The target is CopZ, a copper chaperone from Bacillota: MAEVTLQVEGMSCNHCKMSVERALKNLDGVTAATVDLGARTAHVTYDSSRVDIEAMKKAISDAGYEVK

The starting binder is an antibody Fv: VH: EVQLVESGGGLVQPGGSLRLSCAASGFTLSDSLMNWVRQAPGKGLEWVGEIHKTLKRITTHYAESVKGRFTISRDDSKNSLYLQMNSLKTEDTAVYYCARAHSGYYDDDDPDYYEAPWGQGTTVTVSS VL: DIVMTQTPLSLSVTPGQPASISCKSSQSLLYSDGNSGLNWVLQKPGQSPQRLIYEASNRFSGVPDRFSGSGSGTDFTLKISRVEAEDVGVYYCMQELELLTFGQGTKLEIK

Here is the predicted structure of the unmutated complex.
């Protein structure tokens, strides 16, 4: 299992946190996703053989946010 | 300081239309999640809908009782939120409030964390 | 939709005595950080609603410490340790996890 912390812009409330976490957890190969609103980050635990960072960035973008 | 002021209520006949406004001061609407909530005479609070602007898009959601008849919009240049109400029914009679969603963390630059007030409300009466 | 159920719907309390209001949700209100998206709101007679408690147990600024919230997940309680005359009104629990929904309200009166 790999871990990555993504910098995510546009998250302002717990609804935003939930949307990003759901978008990441829906990816095949993501086992955990935790947003920190204060730090503007998403910490992701994933199987690097099944999902990559570009898929995570796309999922976050499709949810209405942006990875820096 | 942080304030929400609703306006635009009034008396309207069934089938009519009315547009409510919510003016924000002390903070910018920017990426806030905003809600409309109503209260019929002698009844409890009822959620009407939400509007949320993220960096990439604006989304809206509505209660089933108003879906297709009500539209929430915003004008960032006026720091204002709107509720367009069409095909009004007598059961839409209520005091209408706007409210900002709670942020979920403390931020010295976001004073609504201390004071997350509702507006004073604007009254809509739908009657023949 | 998440359904919020309050009990009791009406409460009459002798001044100085405690009061307790229960709120149950049809689905868990837990966020990933272990906090719950449950708020308590008070509407005093003739006034607009005002927020009391966020994330189940945190008081908003200016809310007296005789108000306390507890619970997690689906079961929540608002307690007033010593009811005062200014506490009369209707209390609502409100979830913010997914959209917004309210309990039916609990009317608090002084007897």
């Amino acid at each position: 299992m790999a871990e990555v912390t993504l910098q995510v812009e546009g998250m302002s409330c717990n609804h935003c946190k939930m949307s990003v976490e759901r978008a990441l957890k829906n990816l095949d190969g993501v086992t955990a996703a935790t947003v920190d609103l204060g730090a503007r980050t998403a910490h992701v635990t994933y199987d690097s053989s099944r999902v990559d960072i570009e898929a995570m960035k796309k999922a976050i973008s499709d949810a209405g946010y942006e990875v820096k | 300081e942080v304030q929400l002021v609703e306006s635009g209520g009034g008396l309207v006949q069934p089938g009519g239309s009315l547009r409510l406004s919510c003016a924000a001061s002390g903070f910018t609407l920017s990426d806030s999640l905003m809600n409309w909530v109503r209260q019929a005479p002698g009844k409890g609070l009822e959620w009407v809908g939400e509007i949320h602007k993220t960096l990439k898009r604006i989304t809206t959601h509505y209660a089933e009782s108003v879906k297709g008849r009500f539209t929430i919009s915003r004008d960032d240049s006026k720091n204002s939120l709107y509720l367009q109400m069409n095909s009004l029914k007598t059961e839409d009679t209520a005091v209408y409030y706007c409210a900002r969603a709670h942020s979920g963390y403390y931020d010295d630059d976001d004073p609504d964390y201390y004071e997350a007030p509702w507006g004073q409300g604007t009254t809509v009466t739908v009657s023949s | 939709d998440i359904v919020m159920t309050q009990t009791p719907l009406s409460l009459s309390v002798t001044p100085g005595q405690p009061a307790s209001i229960s709120c149950k949700s049809s689905q868990s209100l837990l966020y990933s950080d272990g906090n719950s998206g449950l708020n308590w709101v008070l509407q005093k007679p003739g006034q607009s609603p005002q927020r009391l408690i966020y994330e189940a147990s945190n008081r908003f600024s200016g809310v007296p410490d005789r108000f306390s919230g507890s619970g997690s997940g689906t079961d929540f309680t608002l307690k007033i340790s010593r009811v005062e005359a200014e506490d009369v009104g209707v209390y609502y629990c409100m979830q913010e996890l997914e959209l917004l929904t309210f309990g039916q309200g609990t009317k608090l009166e002084i007897k």

The site spans the CopZ loop and helix from Glu9 to Lys25, the stretch from Ala33 to Gly38, and a helix end and loop from Ser61 to Glu66. Binder residues carry HC (heavy chain) or LC (light chain) and are numbered sequentially along each chain; unprefixed residues belong to CopZ. Every structure and every verdict on binding here is computed, not measured. The starting design, our first incumbent, has no reliable placement on CopZ.

## Trial 1: HC 56, LC 31

The swaps are HC Lys56 to Met and LC Tyr31 to His, neither with known contacts. Predicted binding is weaker. The variant also lacks a dependable pose, so no structural explanation is available.

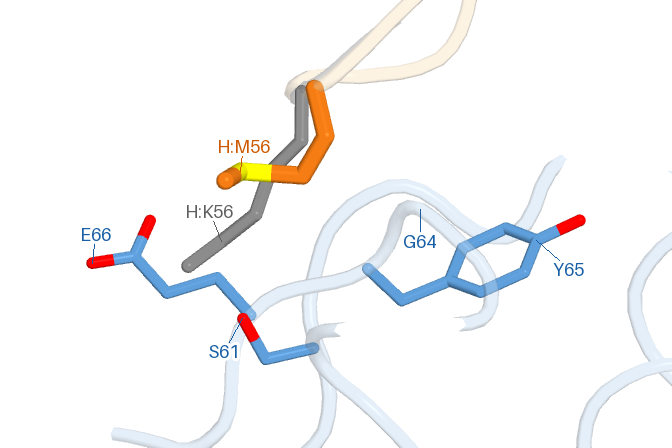
HC Lys56 to Met, old side chain gray and new orange, with target Ser61, Gly64, Tyr65 and Glu66 in blue. Only one of the repeated predictions is pictured each time, with dashes for its possible hydrogen bonds; only those that persist from model to model count as bonds in the text.

## Trial 2: HC 104, LC 97

Next come HC Gly104 to Thr and LC Leu97 to Ile, in each chain's third binding loop (CDR). Expected affinity is essentially unchanged, and the incumbent stays. HC Thr104 only grazes Ser12, Cys13, Asn14 and Leu37, while LC Ile97 brushes Met18.

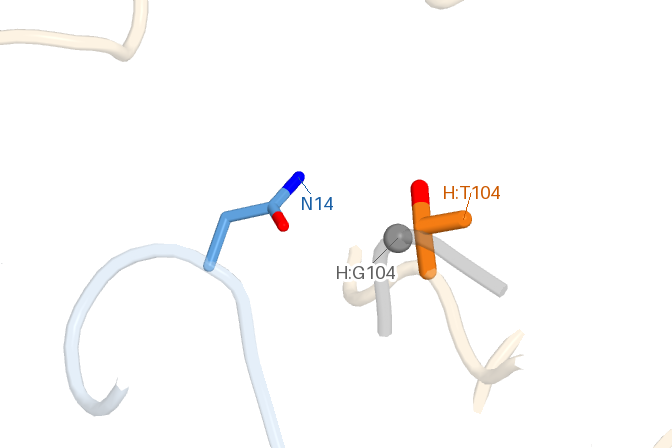
HC Gly104 to Thr, with target Asn14.

## Trial 3: HC 31 and 57

Two charged residues of the still unplaced binder turn aromatic: HC Asp31 to Tyr in CDR-H1 and HC Arg57 to Tyr in CDR-H2. Predicted binding is stronger, and both swaps carry forward.

A pose emerges. The HC Tyr31 backbone hydrogen-bonds to Ser12, while HC Tyr57 bonds to the Asp62 backbone and lies against Ala63 and Gly64. Such small residues plausibly leave room for a ring, though neither swap can be credited alone.

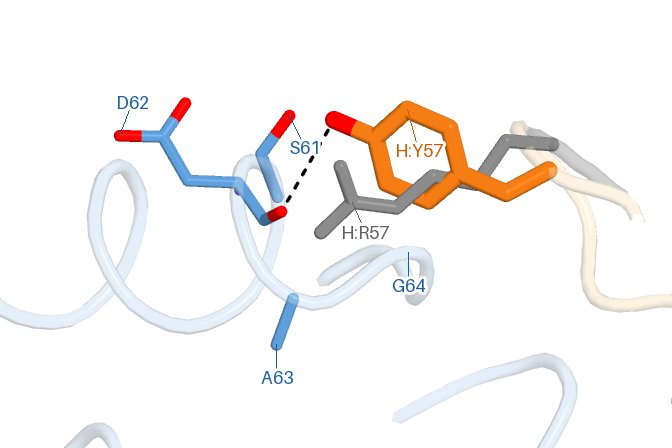
HC Arg57 to Tyr, with target Ser61 through Gly64.

## Trial 4: HC 54 and 103

This trial pairs HC Thr54 to Val with HC Ser103 to Trp. The threonine hydrogen-bonds to the Gly64 backbone and rests against Gly64 and Tyr65; the serine skims Ser12, Cys13 and Leu37. The pair is predicted to be severely damaging, and the pose becomes uncertain. Valine resembles threonine but lacks its hydroxyl, so a lost bond may be responsible, as may tryptophan's bulk.

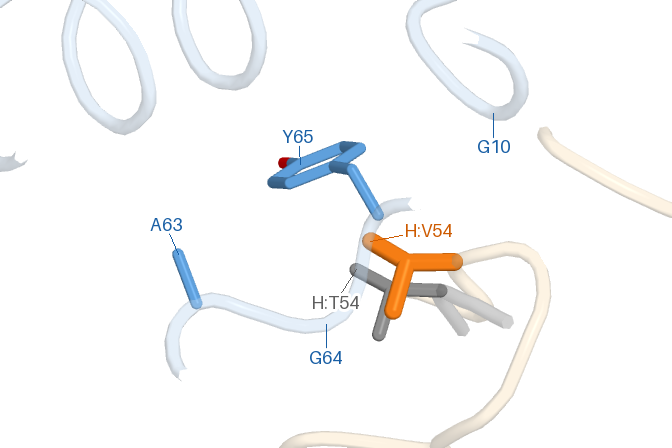
HC Thr54 to Val, with target Gly10, Ala63, Gly64 and Tyr65.

## Trial 5: LC 32 and 33

In CDR-L1, LC Ser32 to Arg replaces a hydrogen-bond partner of Glu21, and LC Asp33 to Arg replaces a salt-bridge partner of Lys17. Predicted binding is far weaker, with no trustworthy pose. Putting positive charge beside Lys17 could turn attraction into repulsion, and two long side chains may crowd the helix.

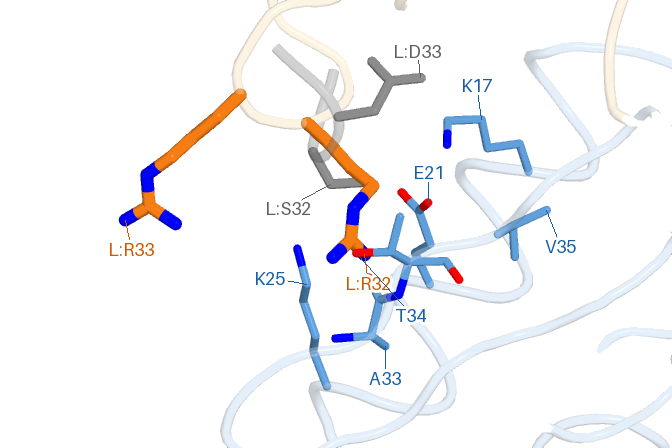
LC Ser32 to Arg and LC Asp33 to Arg, overlaid on the incumbent's pose, with target Lys17, Glu21 and Lys25.

## Trial 6: HC 115, LC 97

HC Glu115 to Phe alters a residue without lasting target contact, and LC Leu97 to Asp one that leans on Met18. Both are predicted to be tolerated, but neither is kept. LC Asp97 still meets Met18, and its backbone bonds to His15. LC Ser32 also gains contacts with Lys25, Ala33 and Thr34, so extra contacts need not mean stronger predicted binding.

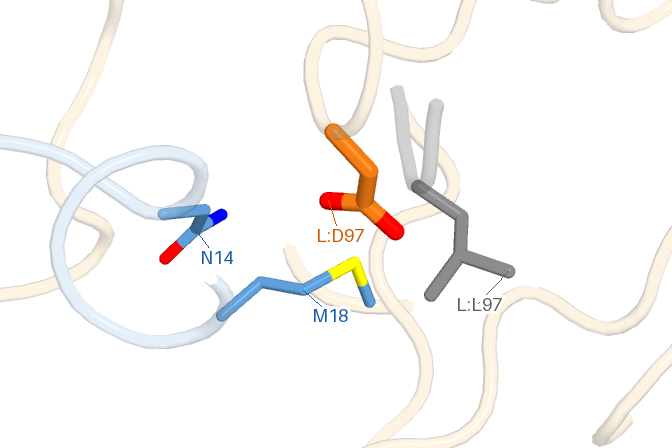
LC Leu97 to Asp, with target Asn14 and Met18.

## Trial 7: HC 31 and 33

Here HC Tyr31 to Asn accompanies HC Leu33 to Phe. The tyrosine's backbone bonds to Ser12, and the leucine sits against Cys13 and His15. The swaps are expected to reduce affinity, and the binder loses its clear placement. Phenylalanine may be too large here, or HC 31 may prefer a ring.

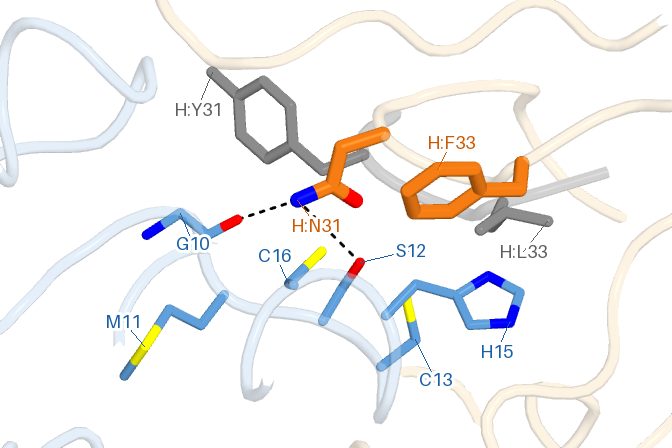
HC Leu33 to Phe and HC Tyr31 to Asn, with target Ser12, Cys13 and His15.

## Trial 8: HC 56, LC 32

HC Lys56 to Thr is combined with LC Ser32 to Arg. The lysine hydrogen-bonds to Ser61 and touches Gly64; the serine bonds to Glu21. Expected affinity falls sharply, leaving no reliable pose. LC Arg32 now features in two large losses, which casts suspicion on it without isolating it.

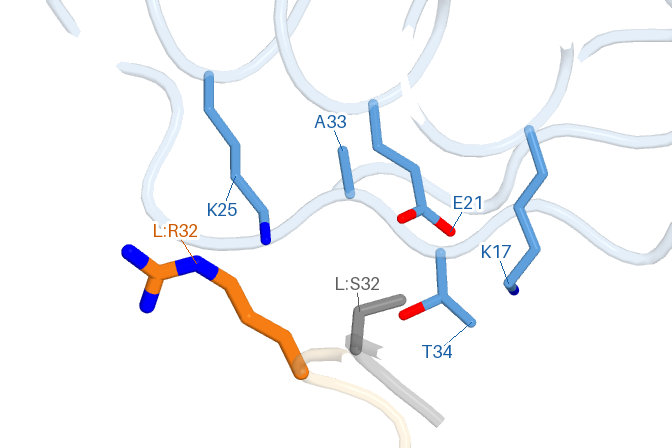
LC Ser32 to Arg, overlaid on the incumbent's pose, with target Lys17, Glu21 and Lys25.

## Trial 9: HC 31 and 56

HC Tyr31 to His and HC Lys56 to His change the partners of Ser12 and Ser61, respectively. Predicted binding holds level, and the incumbent remains. HC His31 keeps the backbone bond to Ser12. HC His56 trades the Ser61 bonds for bonds to Glu66 and the Tyr65 backbone, apparently an even exchange.

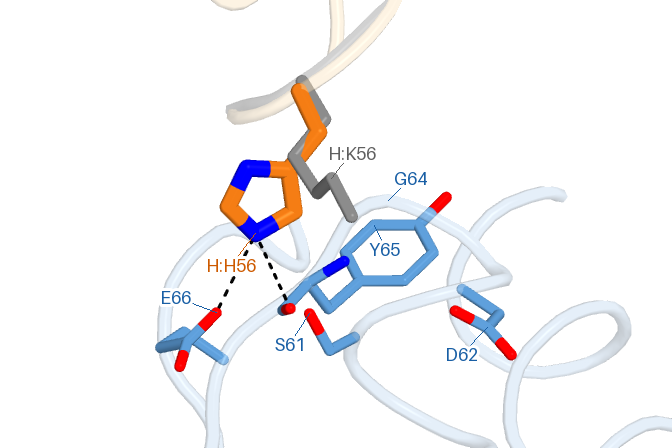
HC Lys56 to His, with target Ser61, Gly64, Tyr65 and Glu66.

## Trial 10: HC 33, LC 31

The swaps are HC Leu33 to Thr, beside Cys13 and His15, and LC Tyr31 to Phe. That tyrosine hydrogen-bonds to Asn14 and covers Asn14, Lys17 and Met18. The pair is predicted to be tolerated, though it is not adopted.

LC Phe31 preserves the packing, suggesting that the ring matters more than the hydroxyl. HC Thr33 makes only faint contact, perhaps offset by new bonds from HC Glu50 to His15 and HC His52 to Tyr65.

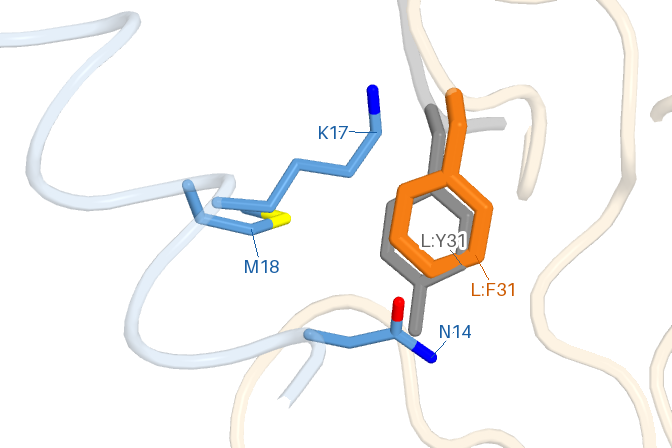
LC Tyr31 to Phe, with target Asn14, Lys17 and Met18.

## Trial 11: HC 31 and 57

HC Tyr31 to Asp restores the starting residue near Ser12, while HC Tyr57 to Gly removes the side chain contacting Asp62, Ala63 and Gly64. Predicted binding is much weaker, and no dependable pose survives. Together with trial 3, this suggests that at least one of these tyrosines anchors the binder.

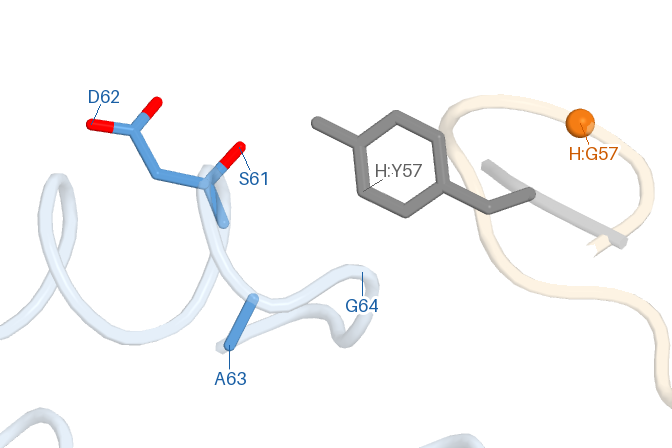
HC Tyr57 to Gly, with target Ser61 through Gly64.

## Trial 12: HC 32, LC 32

HC Ser32 to Gly trims a residue grazing Ser12, and LC Ser32 to Gly trims the partner of Glu21. Expected affinity hardly moves, so the incumbent stands. LC Gly32 bonds to Glu21 and Thr34 through its backbone, which may make the hydroxyl dispensable. Among other shifts, LC Glu98 gains a salt bridge to Arg22 and HC Tyr57 loses its Asp62 bond.

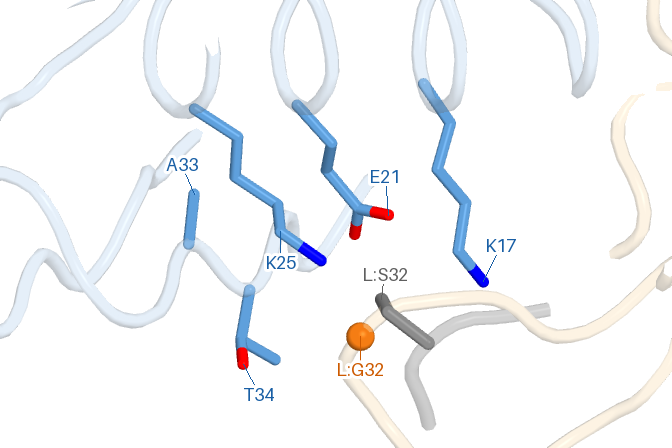
LC Ser32 to Gly, with target Glu21, Lys25 and Thr34.

## Trial 13: HC 103, LC 32

HC Ser103 to Tyr enlarges a residue skimming Ser12, Cys13 and Leu37, and LC Ser32 to Asp makes the partner of Glu21 acidic. The combination is predicted to be damaging. HC Tyr103 settles against Ser12 and Cys13, and LC Asp32 forms a salt bridge with Lys25. However, the aspartate also lies near Glu21, where repulsion may outweigh those gains.

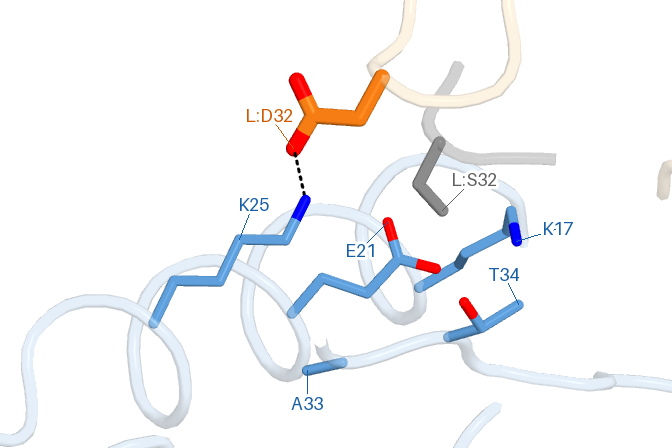
LC Ser32 to Asp, with target Lys17, Glu21 and Lys25.

## Trial 14: HC 32 and 102

HC Ser32 to Gln and HC His102 to Trp replace residues in slight contact with Ser12 and Cys13, respectively. The swaps are expected to enhance affinity, and both join the incumbent. The contacts do not explain why: both new residues remain marginal, and HC Lys56 loses its bonds to Ser61.

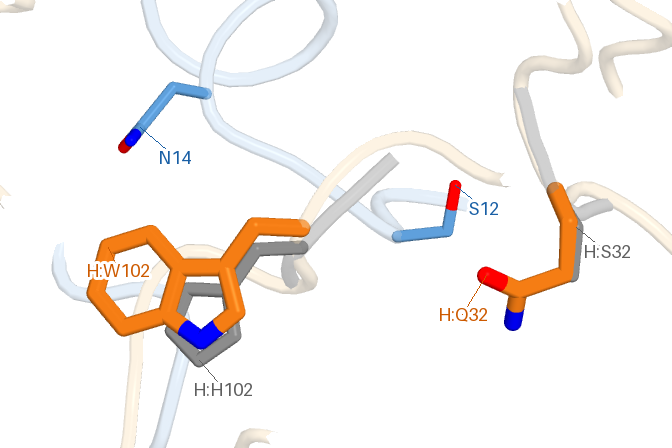
HC His102 to Trp and HC Ser32 to Gln, with target Ser12 and Asn14.

## Trial 15: HC 52, LC 97

This trial makes HC His52 to Met and LC Leu97 to Met. The histidine lightly touches Ser12, His15, Cys16 and Tyr65; the leucine rests on Met18. Predicted binding weakens. HC Met52 packs against Cys16 and LC Met97 retains the Met18 contact, leaving no obvious cause.

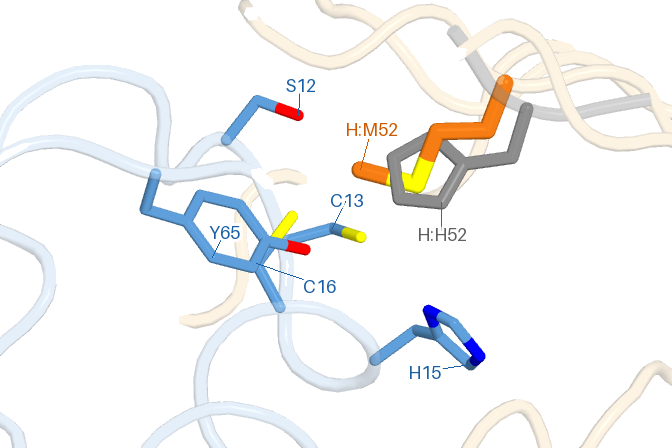
HC His52 to Met, with target Ser12, His15, Cys16 and Tyr65.

## Trial 16: HC 103 and 104

HC Ser103 to Asp and HC Gly104 to Arg add charges to CDR-H3, where both old residues brush Asn14 and Leu37. Reduced affinity is expected. HC Asp103 meets Cys13, but HC Arg104 finds no consistent partner. HC Leu33, HC Tyr57 and HC Tyr105 each lose a contact, suggesting a disturbance that spreads beyond the swaps.

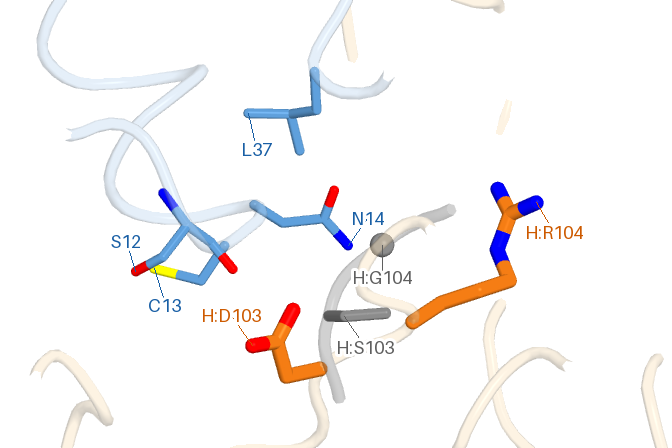
HC Ser103 to Asp and HC Gly104 to Arg, with target Ser12, Cys13, Asn14 and Leu37.

## Trial 17: HC 55 and 56

The swaps are HC Leu55 to Pro and HC Lys56 to His. The leucine contacts Glu9, Gly10, Tyr65 and Glu66 and shares a backbone hydrogen bond with Gly64; the lysine now only rests against Gly64. The pair is predicted to be advantageous and is carried forward.

HC Pro55 keeps the packing but lacks a backbone NH to donate. HC His56 takes over the Gly64 backbone bond and also bonds to Ser61, Glu66 and the Tyr65 backbone, while HC Tyr31 reaches Glu9 and Gly10. Since this histidine brings no net gain in trial 9, proline may help position it, though other residues differ too.

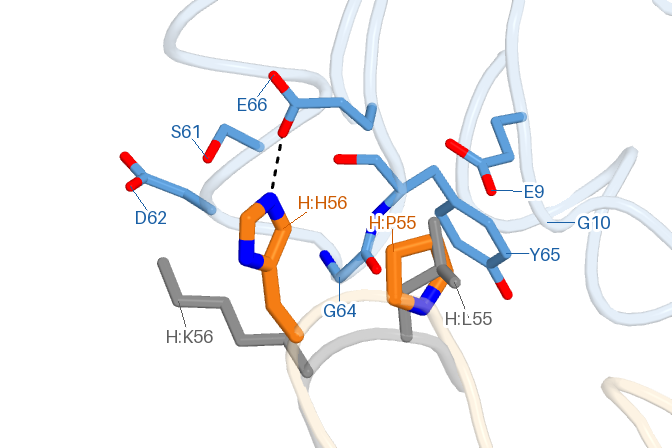
HC Leu55 to Pro and HC Lys56 to His, with target Glu9, Ser61, Gly64, Tyr65 and Glu66.

## Trial 18: HC 56 and 103

HC His56 to Asn alters that hydrogen-bond network, and HC Ser103 to Phe enlarges the light contact with Ser12, Cys13 and Leu37. Predicted binding is weaker. HC Asn56 keeps much of the network but misses Glu66, and HC Phe103 remains peripheral. Bonds to Glu9 and Asp62 and the Lys17 salt bridge also disappear, so the cost may be spread widely.

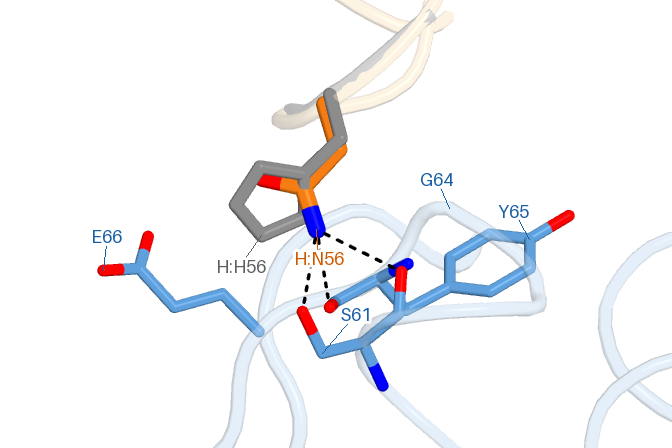
HC His56 to Asn, with target Ser61, Gly64, Tyr65 and Glu66.

## What CopZ wants from a binder

The best design is the incumbent from trial 17: VH: EVQLVESGGGLVQPGGSLRLSCAASGFTLSYQLMNWVRQAPGKGLEWVGEIHKTPHYITTHYAESVKGRFTISRDDSKNSLYLQMNSLKTEDTAVYYCARAWSGYYDDDDPDYYEAPWGQGTTVTVSS VL: DIVMTQTPLSLSVTPGQPASISCKSSQSLLYSDGNSGLNWVLQKPGQSPQRLIYEASNRFSGVPDRFSGSGSGTDFTLKISRVEAEDVGVYYCMQELELLTFGQGTKLEIK

It carries HC Tyr31, HC Gln32, HC Pro55, HC His56, HC Tyr57 and HC Trp102. Its predicted binding is far stronger than at the start, and its interface is modelled with moderate confidence.

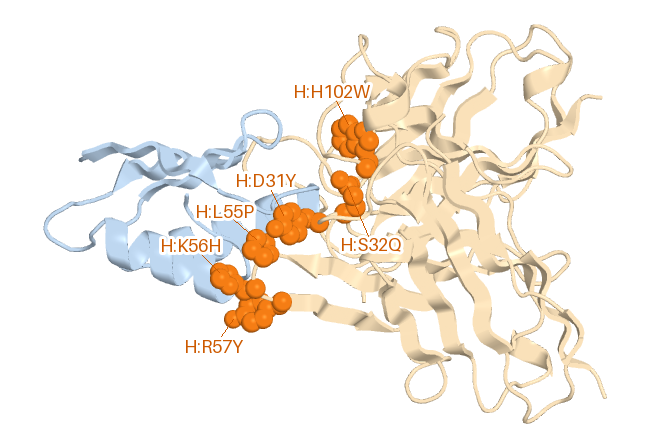
The final complex, with CopZ pale blue, the binder pale orange and side chains changed from the start as orange spheres.

The predictions favor a CDR-H2 fitted closely to Ser61 through Glu66: a hydroxyl at HC 54, proline and histidine together at HC 55 and 56, and tyrosine at HC 57. They also favor a ring at HC 31 near Glu9 and Ser12, a modest side chain at HC 33, and HC Gln32 paired with HC Trp102, for unclear reasons. HC Tyr105 covers Leu37 and Gly38 but is untested.

Along the Asn14 to Glu21 helix, the favored arrangement is an aromatic ring at LC 31, a small neutral residue at LC 32 and an acid at LC 33 facing Lys17. LC 97, on Met18, seems less selective.

Because every swap comes paired, the cautions are inferences: avoid charge at LC 32, arginine at LC 33, bulk or charge at HC 103, and loss of the HC 54 hydroxyl or the HC 57 ring.